Nanobody variants against a methyltransferase-domain protein

The target is a methylated-DNA-[protein]-cysteine S-methyltransferase DNA binding domain-containing protein from Micrococcaceae.

Target sequence: MNEAGVQEPIEYGQAVHQLARLIPAGAVLSYGDVAELLGSGGPRQVGKAMALAPGGTPWWRVLRANGSIADPLMPVALEHWNEEKLALPEKKVDMNKFRWNPTPAAWDEIDILRSSLGNPKMSEMDDEL

Starting nanobody: QVQLQESGGGLVQAGGSLRLSCAASGGISRLMYMAWFRQAPGKAREFAAGIVVLTGTTDYEDSVKGRFTISRDNAKNTMYLQMNSLKPEDTAVYYCAALPLFGDDPSRSADDYDYWGKGTQVTVSS

Predicted starting complex, target first:
Amino acid sequence: MNEAGVQEPIEYGQAVHQLARLIPAGAVLSYGDVAELLGSGGPRQVGKAMALAPGGTPWWRVLRANGSIADPLMPVALEHWNEEKLALPEKKVDMNKFRWNPTPAAWDEIDILRSSLGNPKMSEMDDEL
Amino acid sequence: QVQLQESGGGLVQAGGSLRLSCAASGGISRLMYMAWFRQAPGKAREFAAGIVVLTGTTDYEDSVKGRFTISRDNAKNTMYLQMNSLKPEDTAVYYCAALPLFGDDPSRSADDYDYWGKGTQVTVSS
Repeated sequence: MNEAGVQEPIEYGQAVHQLARLIPAGAVLSYGDVAELLGSGGPRQVGKAMALAPGGTPWWRVLRANGSIADPLMPVALEHWNEEKLALPEKKVDMNKFRWNPTPAAWDEIDILRSSLGNPKMSEMDDEL
Repeated sequence: QVQLQESGGGLVQAGGSLRLSCAASGGISRLMYMAWFRQAPGKAREFAAGIVVLTGTTDYEDSVKGRFTISRDNAKNTMYLQMNSLKPEDTAVYYCAALPLFGDDPSRSADDYDYWGKGTQVTVSS
């Protein structure tokens, strides 16, 4: 539906890429966190989509649940993590400390992505408590 | 959608050279591992060479080391296999393949690859 002027269907991979671009420097999500925020899919779908991310997508901010990334990507990811003050001596990110907590404006953007995938908005789900 | 298309195969005499190309129509993400596999008649599809797109780090099966060179051109979304000093044993269908680097590390096992081209025939005559 087009009422809110924003409910154009989009491909899941596009939604993953757009969500990843919202993650600010110094914050991270796991693959599972991305799927949860989008309201559909799972870590495997997110990971495959991230492997196809266009240039400029901050792929080093979307990680395994334990804060690690594939070994071949690690040298480049470490540079970004050091710049963003995320790196641990174990070459991982502390997911509990740096997991993204979206601002209200970011939640509005996430709701647009959720609606574009045909999923309920987070604002509507919060009202059900 | 990644679609892979090989080209550059053909007939060549032993000792000759060929250059294979693999074009990726969905674009090559820097987060991919890309590889060439080959399948000789009556044999399983086997790893020949691989490259980490992000870093350019390469891996070669022992029988092709020193003769084959894998490379990529990110501006053209193309991976290459330069094959020199070809032998009749190199006769095979050559496949381009890609493996997303997320949760998984590079692999020589064909079963781990998500994306495949249709293959290009290389025939080396004695």

The structures and the binding outcomes described here are all computed, the outcomes being estimated from predicted interfaces, and none of them has been measured.

What happens if L101, in the binder's CDR3 loop, loses one carbon through L101V? In the starting nanobody, the first current lead, this leucine rests against the target's P72 and L73. The variant is a poorer predicted binder, so L101 stays. The model does not place the altered loop with confidence, so there are no new contacts to read. A likely reason is that the shorter valine fills less of the space beside P72 and L73.

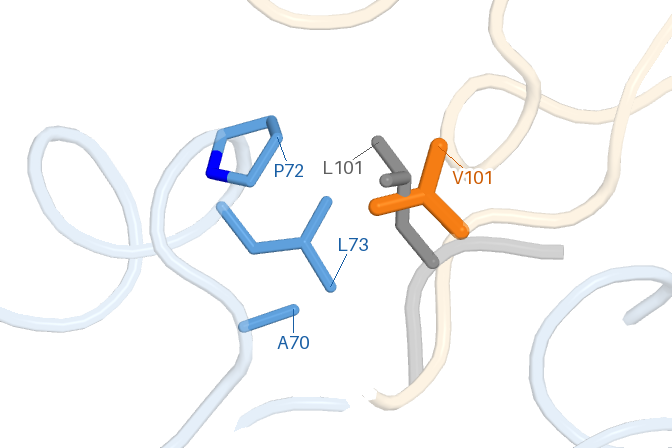
The L101V replacement in close-up, with the old side chain in gray, the new one in orange and the target's A70, P72 and L73 in blue. Only one of the repeated predictions is pictured each time, with dashes for its possible hydrogen bonds; the text counts only contacts that most of the models share.

Next door in CDR3 is F102, which touches the target's Y31, R44, G47 and A51. Does a flexible, unbranched side chain suit this spot, as in F102M? This variant is a better predicted binder and becomes the current lead. M102 keeps Y31, G47 and A51, gives up R44, and adds the target's M50 and W59. The neighboring G103 now forms a backbone hydrogen bond to Y31. Perhaps the slim methionine adapts to this mixed surface more easily than a rigid ring does.

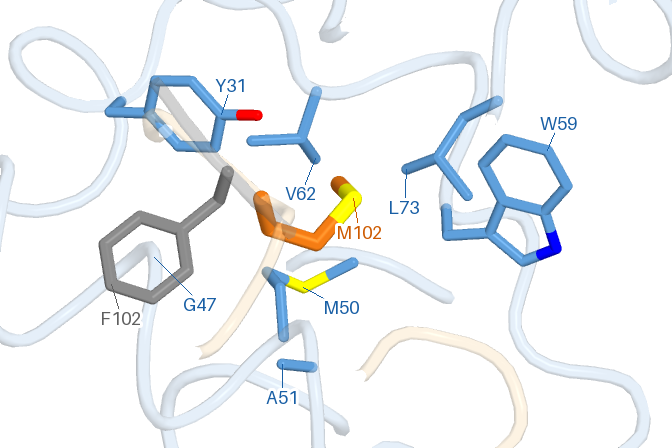
The F102M replacement in close-up, with the target's Y31, G47, M50, A51, W59, V62 and L73.

What does CDR1 contribute? Its L31 lies against the target's A51, W59 and L73, and L31V trims it slightly while keeping it hydrophobic. The replacement is expected to reduce affinity sharply, and the lead keeps L31. Yet V31 still meets the same three target residues. The one listed change is that the binder's D105 no longer sits near the target's like-charged D71, which should hardly hurt. The contacts therefore do not explain so large a drop, though valine's smaller size may mean a looser fit.

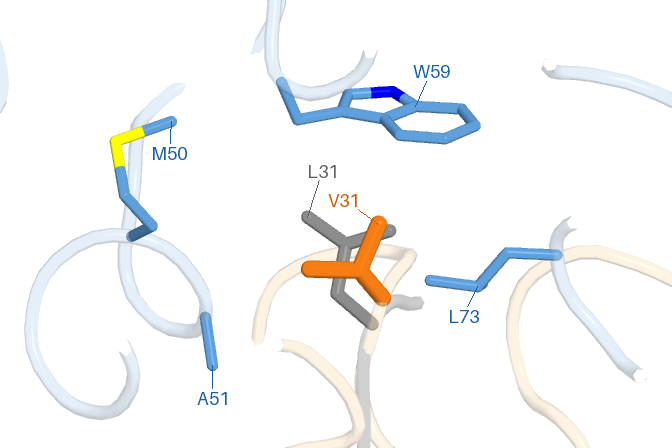
The L31V replacement in close-up, with the target's M50, A51, W59 and L73.

Further along CDR3, P106 rests on the target's P72. Could a larger aliphatic side chain do more there, as in P106I? It is expected to enhance affinity, and I106 joins M102 in the current lead. The partner is still P72 alone, so the list of contacts looks unchanged. Isoleucine's extra bulk may simply cover that proline more fully.

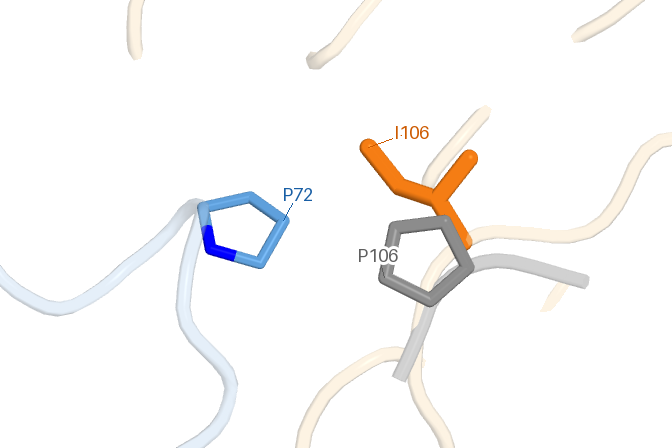
The P106I replacement in close-up, with the target's P72.

Does L31V fare differently now that the lead carries both M102 and I106? L31 has the same neighbors as before: the target's A51, W59 and L73. Again the variant is a far poorer predicted binder, and L31 remains. This time the model gives no dependable placement for V31, so its contacts cannot be compared. The repeated result does suggest that the full length of leucine matters here, whatever the changes in CDR3.

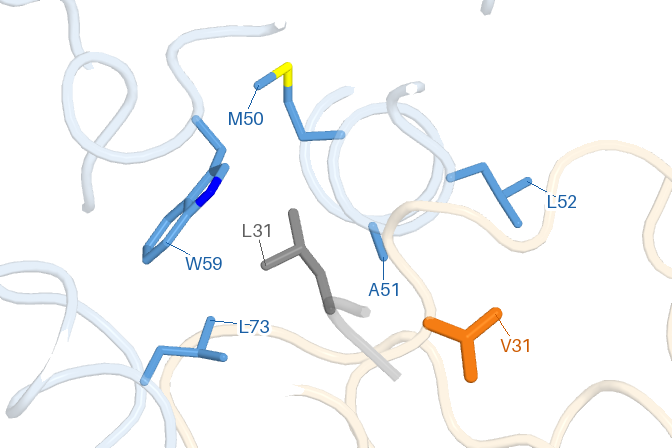
The L31V replacement laid onto the earlier design's pose, with the target's M50, A51, L52, W59 and L73.

How much does the side chain at 101 matter? L101G removes it entirely, and with it whatever L101 offers the target's P72 and L73. Affinity is expected to fall steeply, so the current lead is unchanged. No reliable position emerges for the altered loop. Glycine has no side chain to cover hydrophobic neighbors, and it also makes a loop more flexible; either could contribute.

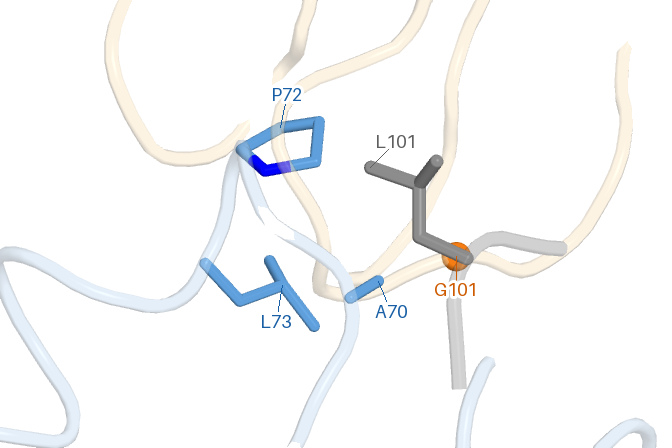
The L101G replacement laid onto the earlier design's pose, with the target's A70, P72 and L73.

G103, also in CDR3, does little more than graze the target's Y31. What if a large aromatic side chain takes its place, as in G103F? The variant is a better predicted binder, and F103 enters the current lead. The new ring reaches the target's Y31, P43, R44 and G47, while the binder's D104 gains a salt bridge with K48. A plausible reading is that the phenylalanine covers a surface that glycine left open.

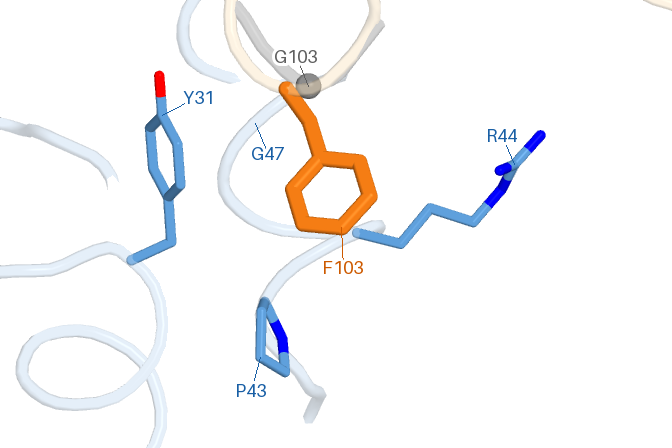
The G103F replacement in close-up, with the target's Y31, P43, R44 and G47.

Two replacements now arrive together: G27L in CDR1 and L54V in CDR2. G27 only brushes the target's L52, while L54 touches W59, L73 and V76. Can a gain at one loop offset a trim at the other? The pair makes a poorer predicted binder, and neither change is kept. L27 does settle against L52, but V54 retains only V76, and the binder's D105 loses its hydrogen bond to the backbone of the target's D71. The smaller valine probably gives up contact, although the pairing leaves each replacement's share unknown.

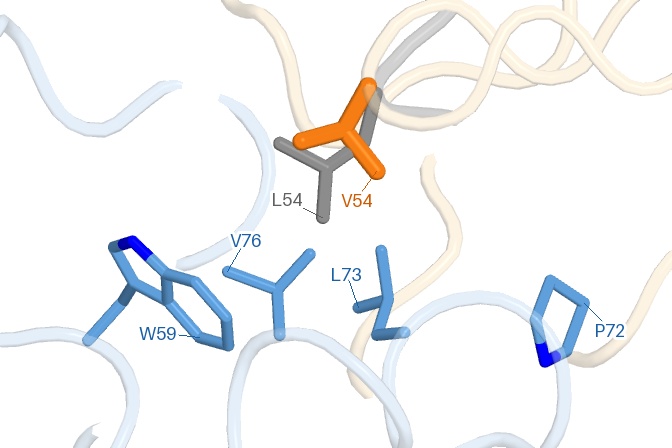
The L54V replacement in close-up, with the target's W59, P72, L73 and V76.

Does position 103 need the whole ring, or is a small hydrophobic group enough? F103A tests this by shrinking a side chain that meets the target's Y31, P43, R44 and G47. The predicted loss of affinity is large, and F103 stays in the lead. A103 has no trustworthy modelled position. Alanine's single methyl group is probably too small to cover what the ring covers.

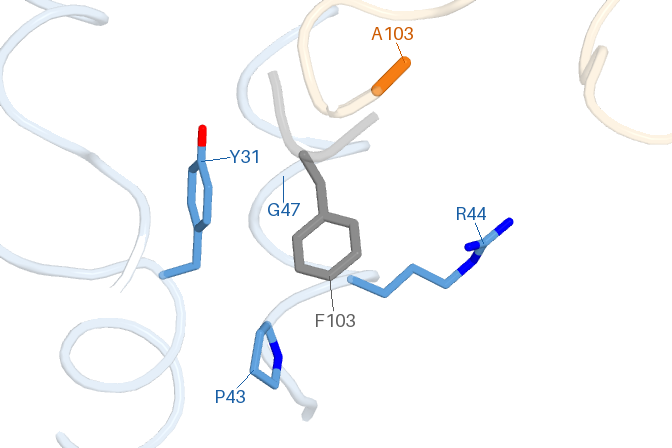
The F103A replacement laid onto the earlier design's pose, with the target's Y31, P43, R44 and G47.

Another pair follows: R30P in CDR1 and D105E in CDR3. R30 has no steady contact with the target. D105 forms a salt bridge with the target's R64 and a hydrogen bond to the backbone of D71, despite lying close to that residue's like charge. Does one more carbon on the acid help, alongside a proline in CDR1? Together the replacements are expected to enhance affinity, and both pass into the current lead. E105 keeps its earlier interactions and also lies against the target's A70 and D71, while D104 loses a salt bridge with R44. P30 still makes no steady contact. The longer glutamate may reach further, but an effect of proline on the CDR1 loop cannot be ruled out.

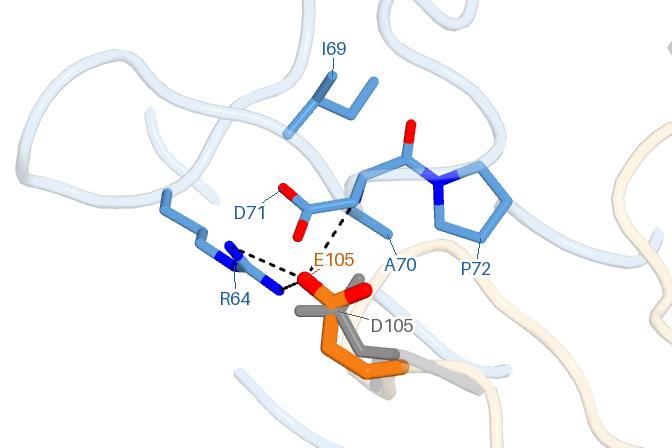
The D105E replacement in close-up, with the target's R64, I69, A70, D71 and P72.

What is the negative charge at D104 worth? This CDR3 residue forms a salt bridge with the target's K48, and D104Y exchanges the charge for a large aromatic ring. The variant is a poorer predicted binder, so D104 is retained. Y104 still lies against K48, and elsewhere the binder's V2 reaches the target's L52 and M32 reaches A51. Those additions apparently do not make up for the lost charge pairing.

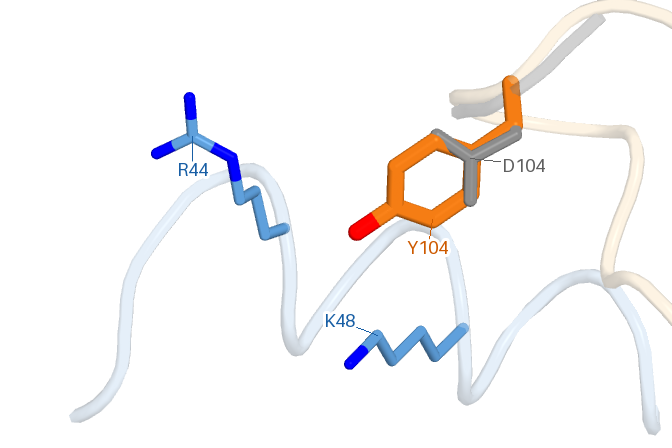
The D104Y replacement in close-up, with the target's R44 and K48.

Could a polar side chain serve at position 31? L31N replaces the leucine that touches the target's A51, W59 and L73. Affinity is expected to drop, and the lead still carries L31. On paper the variant looks busy: N31 keeps all three neighbors and adds a hydrogen bond to the backbone of the target's M50. The binder's S29 touches L52 and bonds to the backbone of A53, while D104 trades its salt bridge with K48 for one with R44. Burying a polar group among largely hydrophobic neighbors may cost more than the new bonds return.

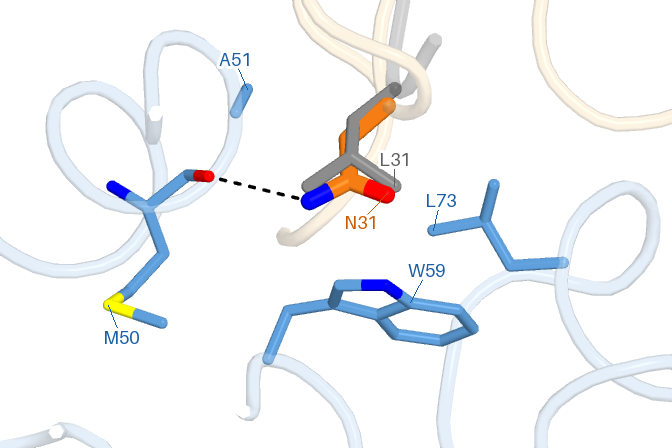
The L31N replacement in close-up, with the target's M50, A51, W59 and L73.

Is F103 still useful now that P30 and E105 are in place? F103G removes the ring from the target's Y31, P43, R44 and G47. The result is a poorer predicted binder, and F103 is kept. G103 makes a backbone hydrogen bond to Y31, but D104 no longer has its salt bridge with K48. This mirrors the earlier G103F result, and the lost aromatic surface is the simplest explanation.

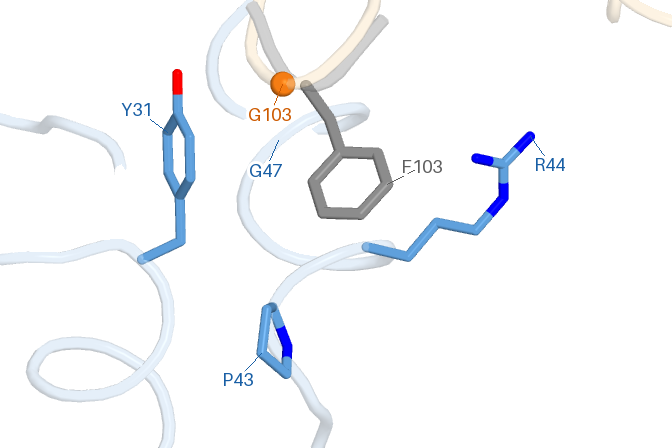
The F103G replacement in close-up, with the target's Y31, P43, R44 and G47.

Would the original phenylalanine now do better at position 102? M102 has a backbone hydrogen bond to the target's Y31 and touches Y31, G47, M50, A51, W59, I69 and L73. M102F is a much poorer predicted binder, leaving M102 in the lead. F102 keeps every one of those contacts and adds V62. Nearby, F103 loses G47, and D104 switches its salt bridge from K48 to R44. These shifts seem too modest to account for the size of the drop, though a rigid ring may crowd its surroundings.

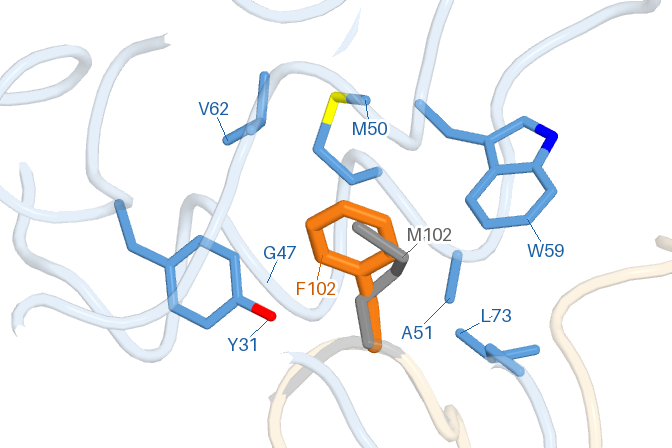
The M102F replacement in close-up, with the target's Y31, G47, M50, A51, W59, V62 and L73.

Can larger aromatics improve two positions at once? V52Y alters a CDR2 valine that rests on the target's P72, and F103W enlarges the ring beside Y31, P43, R44 and G47. The pair is expected to weaken binding greatly, so neither is adopted. Neither new side chain has a dependable modelled position. Excess bulk is one possible cause, but nothing here shows which replacement does the harm.

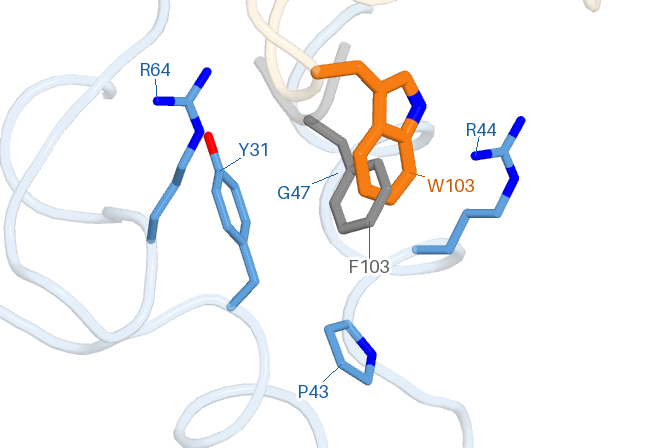
The F103W replacement in close-up, with the target's Y31, P43, R44, G47 and R64.

The current lead is now the best design overall. It carries R30P, F102M, G103F, D105E and P106I, and is a far better predicted binder than the starting nanobody.

Final nanobody: QVQLQESGGGLVQAGGSLRLSCAASGGISPLMYMAWFRQAPGKAREFAAGIVVLTGTTDYEDSVKGRFTISRDNAKNTMYLQMNSLKPEDTAVYYCAALPLMFDEISRSADDYDYWGKGTQVTVSS

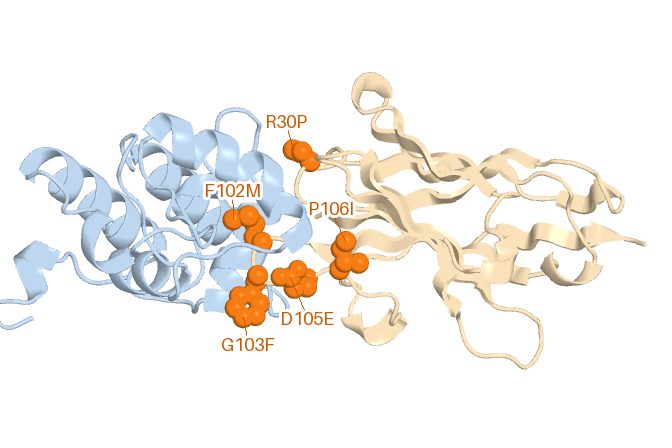
The whole final complex, with the target in pale blue, the binder in pale orange and the side chains that differ from the start as orange spheres.

What does this target want from a binder? The predictions favor a hydrophobic core flanked by acids. At 31, leucine suits the target's A51, W59 and L73; avoid valine and asparagine. At 101, leucine suits P72 and L73; avoid valine and glycine. At 102, flexible methionine is preferred to phenylalanine, a result seen in both directions. At 103, phenylalanine covers Y31, P43, R44 and G47 better than glycine or alanine, while tryptophan remains unsettled because it was tried only alongside V52Y. At 106, isoleucine is favored over proline against P72.

Charge matters at the edges. Aspartate at 104 pairs with the target's K48 and is preferred to tyrosine. An acid at 105 can pair with R64, and glutamate looks promising, though its benefit is not separated from that of R30P. In CDR2, keeping L54 and V52 is the cautious choice, since their replacements were tried only in pairs. Finally, a longer list of contacts is no guarantee: L31N and M102F both gain some, and both are predicted to bind less well.